# Shaping a minibinder against BetI

Our target is the Bacillus HTH-type transcriptional regulator BetI: MQETNERIISAALDLMQKYGFKSVTIKDIALHSGVSEMTVYRHFKTKLGLLEAAVQQFSYIPAFQRVFENDITWNLEKDLTLIAESYLLHMEKNKPLYLIAVQDGGRMTDLFGSLLKHMEELLCYLTDYFRTMQDKNLMKKGDADSQAFAFLSSLYGYFSSGALAGGRFQKVAKDTYIKQITAAFCGGLHV

We start from this 64-residue minibinder: SSMFDDFFAAGHALYKAVQIYIGSDLDEAEKFLDDLLKDNPDASDSFKKAINFAKDLVKGKKKQ

Structure prediction before any mutation:
Amino acid sequence: MQETNERIISAALDLMQKYGFKSVTIKDIALHSGVSEMTVYRHFKTKLGLLEAAVQQFSYIPAFQRVFENDITWNLEKDLTLIAESYLLHMEKNKPLYLIAVQDGGRMTDLFGSLLKHMEELLCYLTDYFRTMQDKNLMKKGDADSQAFAFLSSLYGYFSSGALAGGRFQKVAKDTYIKQITAAFCGGLHV
Amino acid sequence: SSMFDDFFAAGHALYKAVQIYIGSDLDEAEKFLDDLLKDNPDASDSFKKAINFAKDLVKGKKKQ
Repeated sequence: MQETNERIISAALDLMQKYGFKSVTIKDIALHSGVSEMTVYRHFKTKLGLLEAAVQQFSYIPAFQRVFENDITWNLEKDLTLIAESYLLHMEKNKPLYLIAVQDGGRMTDLFGSLLKHMEELLCYLTDYFRTMQDKNLMKKGDADSQAFAFLSSLYGYFSSGALAGGRFQKVAKDTYIKQITAAFCGGLHV
Repeated sequence: SSMFDDFFAAGHALYKAVQIYIGSDLDEAEKFLDDLLKDNPDASDSFKKAINFAKDLVKGKKKQ
């Protein structure tokens, strides 16, 4: 049952990122995954329901919850490095969903709503981290919401430079980018 | 017009700013961020705050 769900989701993502959401039928997905159309309908009902299930399966929120609960050292440079590494790792795993969403230009408002909710949850975790660092006097006082937004969006910018246009715009290695953005934030925010 | 759009726009802009920052041309990075604010007067509060924060980081680095 769960293996079947994973096969169907994988097939759908493969087809949709190649041909677009609109062009791919349940029949195409069934053929590609090696199941009947009835099996796909039984598990997901609709193509959009299938994508919603994919969003939940590839959610990076549980992984980030574990990072913030178990791996934070209260050293700004080490923590931001770990957070950046975890974010970019999980965005790469989510790349097919990201590409499907951008191809459709936002027409799938429920899909975008789900992706937006996950981004907002991650921003909340990061904002709370910055607030806690400020409360501990390990970081300059400031607007934690803006700090979190800037840090996370800069990492998204790196991911998108590699994901779009065949990676043509990505001119920097991942580890170099992480080191530089973390150093910039630490230089501006340390006490 | 959504927070999603703001996040994507800020990400693209900040990626470019970091490329200039990696090149150690802090005056160029500051100018890029200044021009970005000037060219987008109707941008959201979140976008403007993020760009201004990045500008403050560049300014702080120049003083070191």

The site is largely helical, running from target Phe112, Leu116 and Met119, past Phe149 and Tyr156, to Tyr177 and Leu189. The binder meets it with helices 1 and 3. Any residue numbered above 64 belongs to the target.

All the structures and binding effects we discuss are computed predictions, not measurements. Each variant is built on, and compared with, the best design so far, which we call the reference.

## 1. Phe53Met

We begin on binder helix 3, where Phe53 rests against target Gln147, Ala150, Phe185 and Leu189. For this binder, Phe53Met is predicted to hinder binding. Methionine keeps those neighbours except Ala150, so a flexible chain probably fills this space less well than a ring.

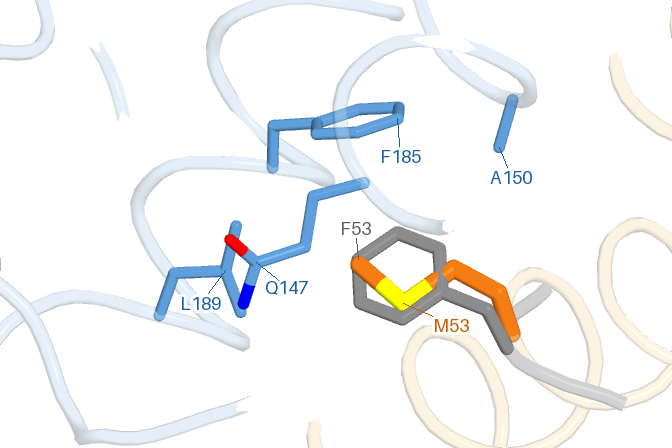
Phe53Met, with the old side chain gray, the new one orange, and target Gln147, Ala150, Phe185 and Leu189 blue. Here and below, any dashes link polar atoms that lie close in one sampled model; only those that persist from model to model count as bonds in the text.

## 2. Met3Tyr + Ser46Leu

Met3, on helix 1, touches target Glu120 and Phe149, while Ser46 meets Phe149 from helix 3. Engineered into the reference, these mutations tighten predicted binding, and we carry both forward.

Tyr3 now lies against Leu123 and Phe149, and Leu46 against Ser146 and Phe149. Binder Phe7 and Phe8 also gain hydrophobic contacts. Better burial around Phe149 is a plausible reason, though we cannot credit either mutation alone.

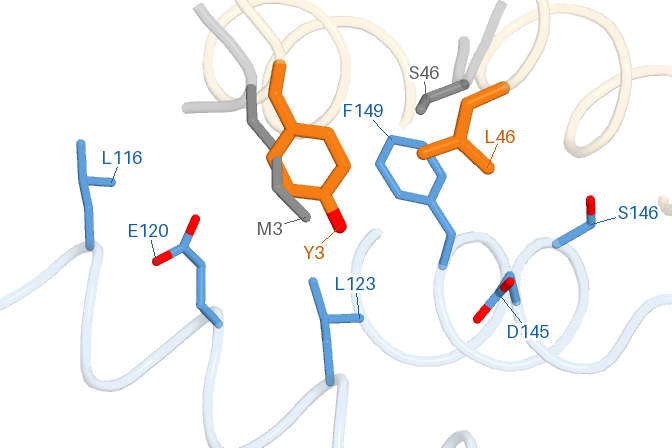
Met3Tyr + Ser46Leu, with target Glu120, Leu123, Ser146 and Phe149.

## 3. Phe7Leu + Gly11Asp

On helix 1, Phe7 nestles among target Met119, Leu123, Phe149, Leu152, Ser153 and Tyr156. Gly11 just grazes Ser153, Ser154 and Gly157. Following these mutations, the binder is predicted to bind far more weakly.

Leu7 makes no lasting contact, and Asp11 meets Tyr156. Emptying a hydrophobic pocket could be costly, as could pushing a charge into the space beside glycine.

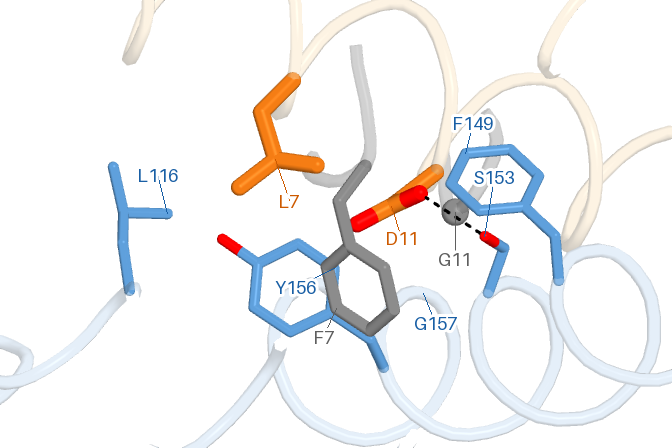
Phe7Leu + Gly11Asp, with the old binder overlaid on the new pose, beside target Phe149, Ser153, Tyr156 and Gly157.

## 4. Asp6Asn + Phe7Asp

Binder Asp6 only brushes target Phe149, while Phe7 occupies the pocket we just saw. In this variant, the binder's modelled hold is much weaker. Asn6 has no stable partner, and Asp7 keeps only Phe149. A short carboxylate likely suits these oily surroundings poorly, although its effect is not isolated.

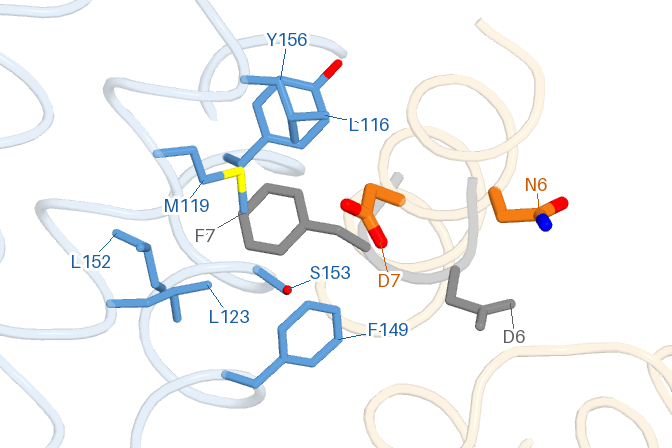
Asp6Asn + Phe7Asp, with target Met119, Phe149, Leu152 and Tyr156.

## 5. Phe7Tyr

Here we add a hydroxyl to the binder ring that sits between target Met119, Leu123 and Tyr156. Phe7Tyr is expected to hinder binding. Tyrosine loses Leu123 but keeps the other contacts, suggesting that the pocket accepts the ring yet struggles to accommodate its polar tip.

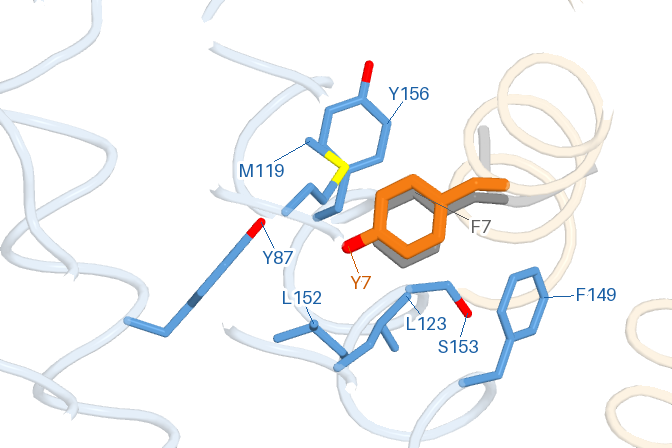
Phe7Tyr, with target Tyr87, Met119, Leu123, Phe149 and Tyr156.

## 6. Phe7Lys + Gln64Glu

This variant pairs the pocket residue Phe7 with Gln64, at the binder's tail, which has no regular target contact. Together, the mutations greatly loosen predicted binding. Lys7 lies along target Leu116, Met119 and Phe149, and Glu64 stays free. Trading a buried ring for a charge is the likelier cause.

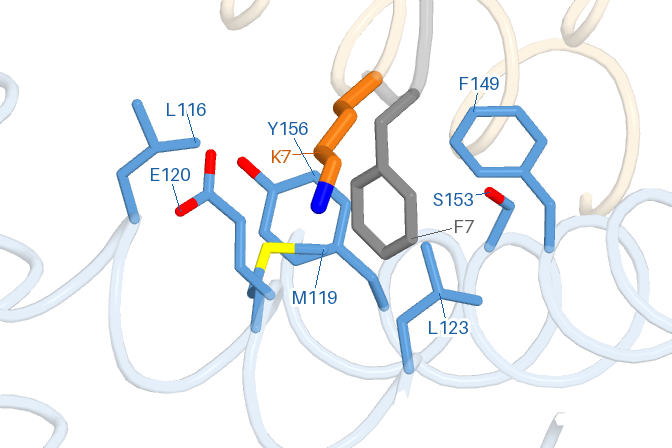
Phe7Lys, with target Leu116, Met119, Phe149 and Tyr156.

## 7. Val18Ala

Further along helix 1, Val18 leans on target Tyr177. Following Val18Ala, the binder is predicted to bind far more strongly, and this becomes our reference.

Alanine touches both Tyr177 and Ile181, and binder Ile22 now reaches Tyr177 too. How can a smaller residue touch more? Perhaps removing valine's branches lets the helix settle closer. Alanine also generally favours helix formation.

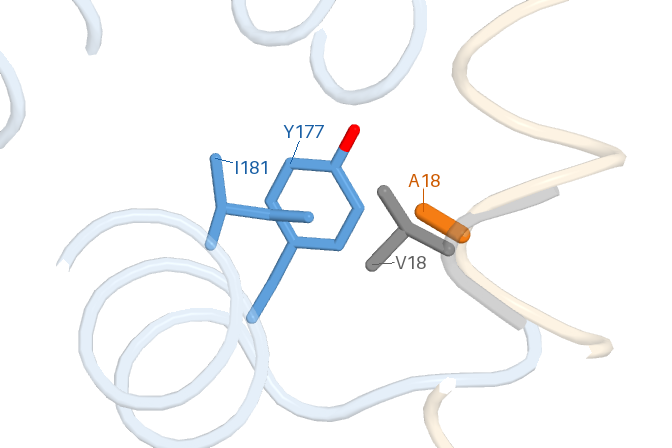
Val18Ala, with target Tyr177 and Ile181.

## 8. Phe7Trp + Ala10Asp

Binder Phe7 fills its pocket, and Ala10, a turn away, sits against target Phe149. In this variant, the computed hold is much weaker.

Trp7 retains Met119, Phe149 and Tyr156 but loses Leu123, Leu152 and Ser153, while Asp10 puts a charge against Phe149. The larger ring may fit badly, the charge may resist burial, or both.

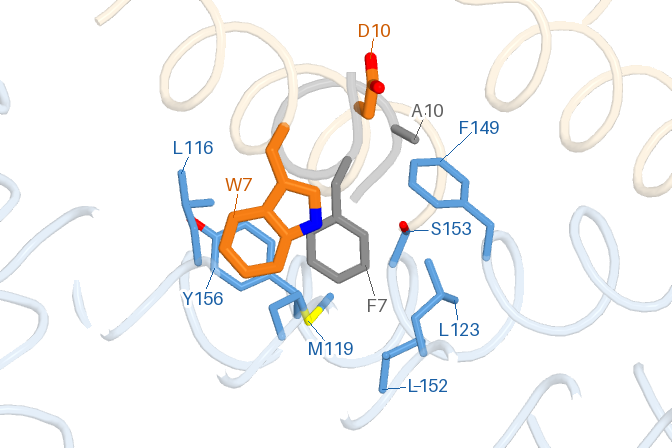
Phe7Trp + Ala10Asp, with target Met119, Leu123, Phe149 and Tyr156.

## 9. Phe4Arg + Tyr21Gln

Toward opposite ends of helix 1, Phe4 covers target Leu116, Met119 and Glu120, and Tyr21 covers Ala184. This pair is predicted to hinder binding severely.

Arg4 keeps only Leu116, while Gln21 and binder Lys61 hydrogen-bond to Gln180. The new polar contacts apparently cannot repay the lost aromatic packing.

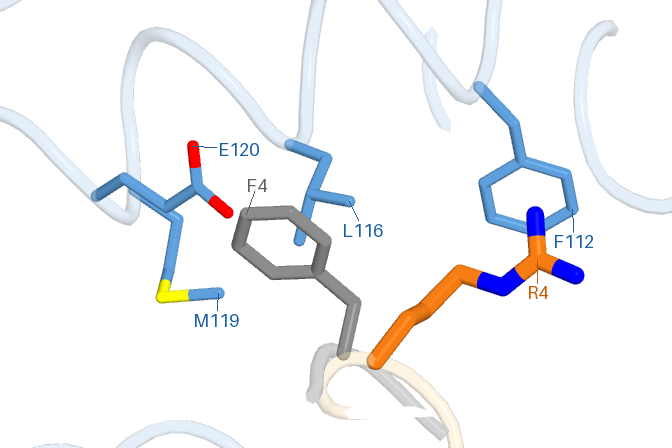
Phe4Arg, with target Phe112, Leu116, Met119 and Glu120.

## 10. Tyr15Asn

Tyr15, on helix 1, contacts target Gly157, Tyr158, Ser161 and Tyr177, and hydrogen-bonds to the backbone of Phe169 and Lys171. Introduced into the reference, Tyr15Asn roughly preserves predicted binding.

Asparagine keeps Gly157 and forms a hydrogen bond to Tyr177, which may offset the missing ring. The reference retains tyrosine.

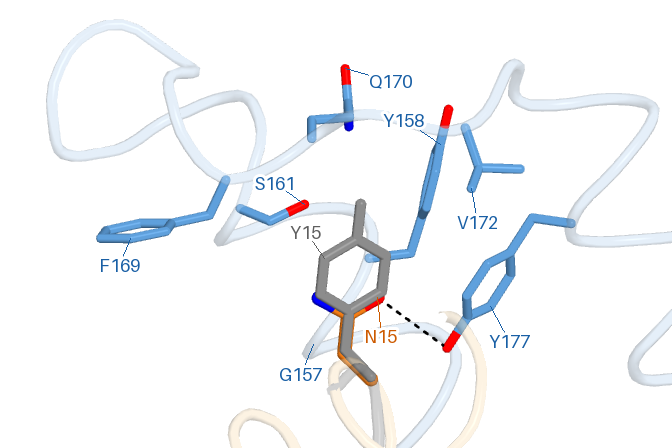
Tyr15Asn, with target Gly157, Tyr158, Phe169 and Tyr177.

## 11. Leu14Glu + Phe53Leu

Leu14, on helix 1, meets target Ala150 and Ser154, while Phe53 meets Gln147, Phe185 and Leu189. Following these mutations, the binder is expected to bind far more weakly.

Glu14 keeps its neighbours and hydrogen-bonds to Ser153 and the Ser154 backbone, but Leu53 hardly reaches the target. Burying a charge and losing the ring may both contribute.

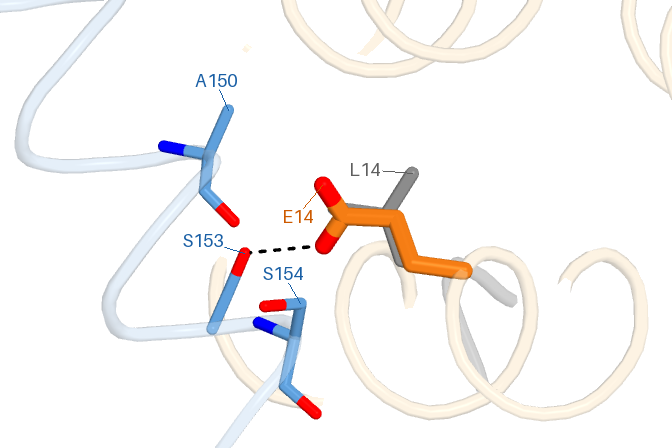
Leu14Glu, with target Ala150, Ser153 and Ser154.

## 12. Phe7Tyr + Ala50Tyr

Phe7 sits in its pocket, and Ala50, on helix 3, lies against target Phe149 and Ala150. In this variant, the predicted hold is much weaker.

The binder cannot be placed reliably, so we have no new contacts to interpret. Phe7Tyr was already unfavourable alone, and crowding by Tyr50 is only a guess.

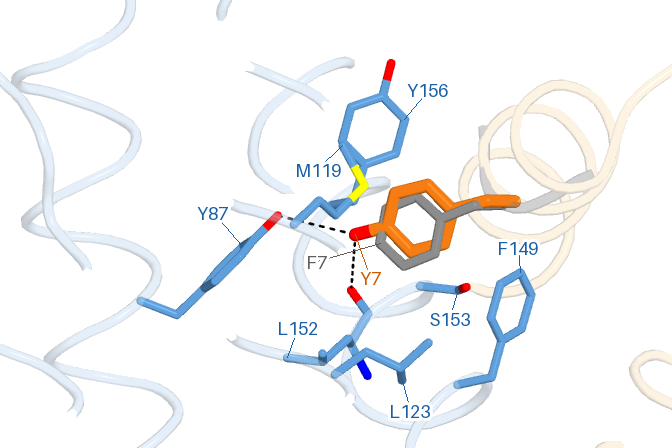
Phe7Tyr, with target Met119, Phe149, Leu152 and Tyr156.

## 13. Tyr21Val

We return to binder Tyr21, which lies over target Ala184. For this binder, Tyr21Val is predicted to hinder binding. Valine makes no persistent contact, and binder Ala18 and Ile22 lose Ile181 and Tyr177, respectively. Tyrosine's reach seems to help seat this end of the helix.

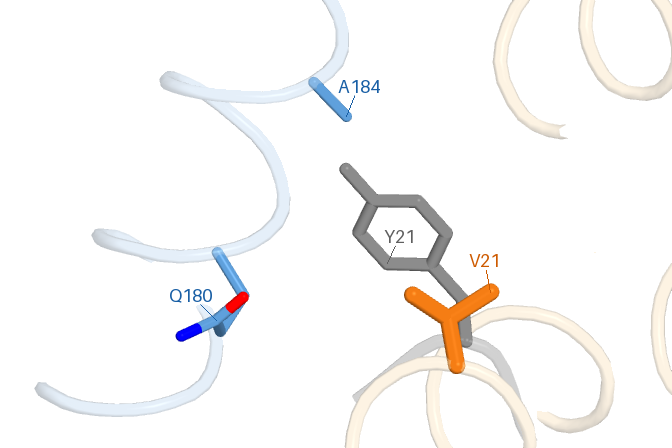
Tyr21Val, with target Gln180 and Ala184.

## 14. Tyr15Thr

Recall that binder Tyr15 stretches from target Gly157 and Tyr158 to the loop carrying Phe169 and Lys171. Engineered into the reference, Tyr15Thr leaves modelled binding about the same.

Threonine hydrogen-bonds to Tyr177 and the backbone of Ser154 and Tyr158, while binder Gln19 takes over the bonds to the loop. This rearranged network plausibly compensates. We keep Tyr15.

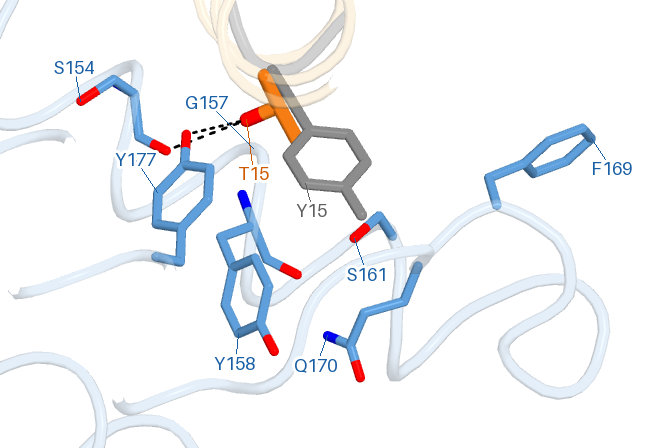
Tyr15Thr, with target Ser154, Tyr158, Phe169 and Tyr177.

## 15. Leu57Phe

On helix 3, Leu57 fits against target Ala184, Phe185 and Gly188. Following Leu57Phe, the binder is predicted to bind more weakly. Phenylalanine touches only Ala184. Both side chains are hydrophobic, so the difference is probably one of shape.

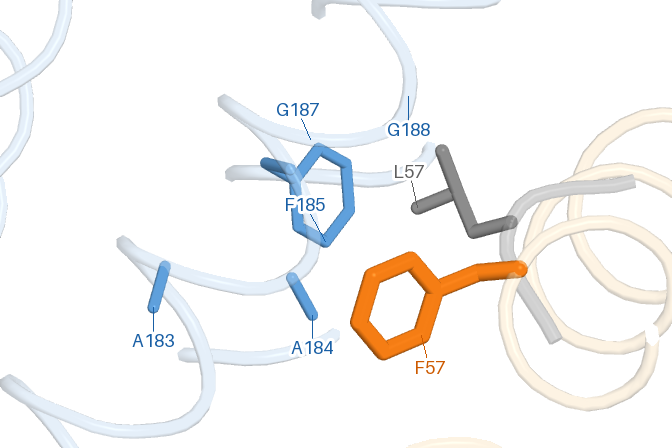
Leu57Phe, with target Ala184, Phe185 and Gly188.

## 16. Ala18Val + Leu46Phe

Binder Ala18 touches target Tyr177 and Ile181, and Leu46 touches Asp145, Ser146 and Phe149. In this variant, the computed hold is much weaker.

Val18 loses Ile181, Phe46 loses Ser146, and binder Tyr21 and Ile22 shed contacts too. Undoing Val18Ala could explain the whole drop, so we learn little about Phe46 itself.

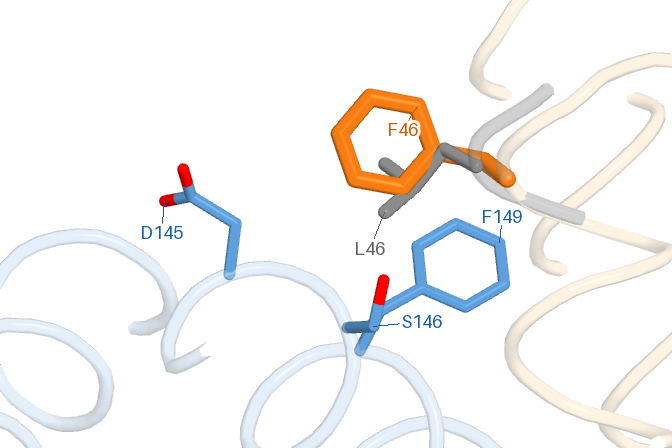
Leu46Phe, with target Asp145, Ser146 and Phe149.

## 17. Lys49Ala + Ala50Ser

On helix 3, Lys49 forms a salt bridge with target Asp143, and Ala50 adjoins Phe149 and Ala150. These mutations are expected to hinder binding.

Ala49 merely skims Ser146, and Ser50 keeps only Ala150. The cost may come from the broken salt bridge, from a hydroxyl in a nonpolar spot, or from both.

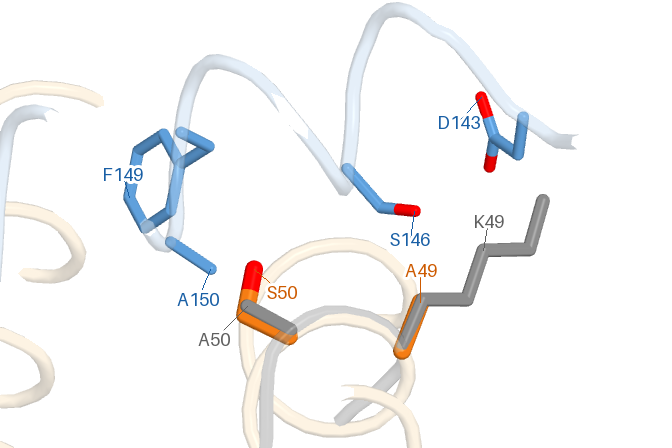
Lys49Ala + Ala50Ser, with target Asp143, Ser146, Phe149 and Ala150.

## 18. Tyr3Phe + Gly60Tyr

Binder Tyr3 rests on target Leu123 and Phe149, while Gly60, on helix 3, has no settled contact. Built into the reference, the pair tightens predicted binding, and we keep both.

Phe3 has the same partners as before. Tyr60 lies against Gly187 and Gly188 and hydrogen-bonds to the Gly187 backbone, and binder Phe53 regains Ala150. Glycines leave backbone exposed for a ring to cover, so this extension may explain the gain, though neither mutation is tested alone.

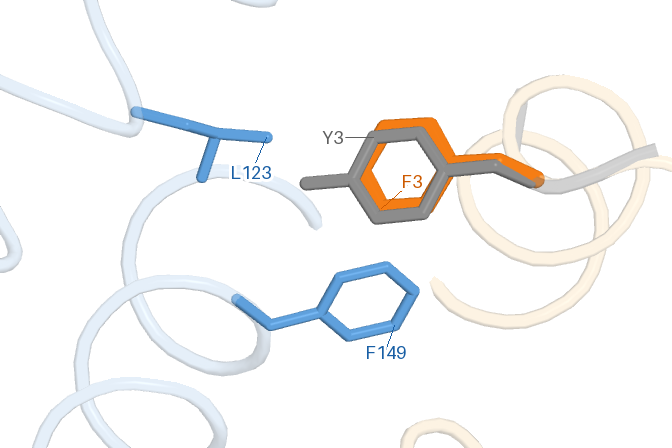
Tyr3Phe, with target Leu123 and Phe149.

## What BetI wants from a binder

Our best design overall is this one: SSFFDDFFAAGHALYKAAQIYIGSDLDEAEKFLDDLLKDNPDASDLFKKAINFAKDLVKYKKKQ

Relative to the start, it carries Met3Phe + Val18Ala + Ser46Leu + Gly60Tyr. Its interface is confidently modelled, and its predicted binding is far stronger.

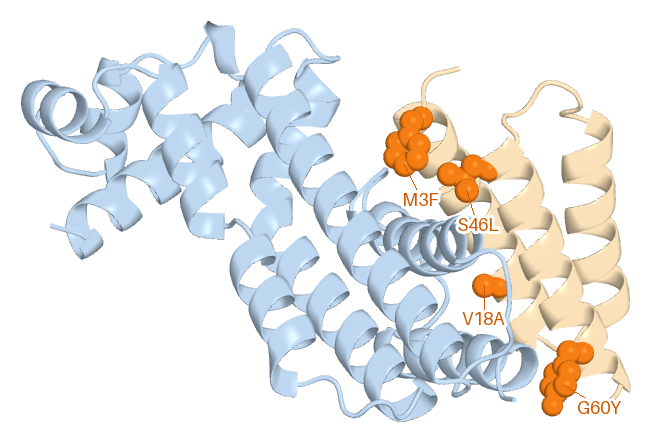
The final complex, with the target pale blue, the binder pale orange, and side chains that differ from the start as orange spheres.

So what should we take away? On binder helix 1, the predictions favour an aromatic cluster at positions 3, 4, 7 and 8, facing the target surface around Met119, Phe149 and Tyr156. Position 7 prefers phenylalanine: even tyrosine falls short, and every paired variant that replaces it fares much worse. Further along, they favour a small alanine at 18 and tyrosine's reach at 21. Position 15 is more forgiving, accepting tyrosine, asparagine or threonine, each of which finds hydrogen bonds.

On helix 3, they favour phenylalanine at 53 and leucine at 57. Paired mutations give less direct support to Leu46, Lys49 opposite target Asp143, a small nonpolar Ala50, and Tyr60 over the target's glycines.

The predictions argue against charges on the hydrophobic face, since variants that include one at position 4, 7, 10, 11 or 14 all lose heavily, albeit always alongside another mutation. They also discourage bulk for its own sake. At 18 and 57, the smaller side chain touches more of the target and gives the stronger predicted binding.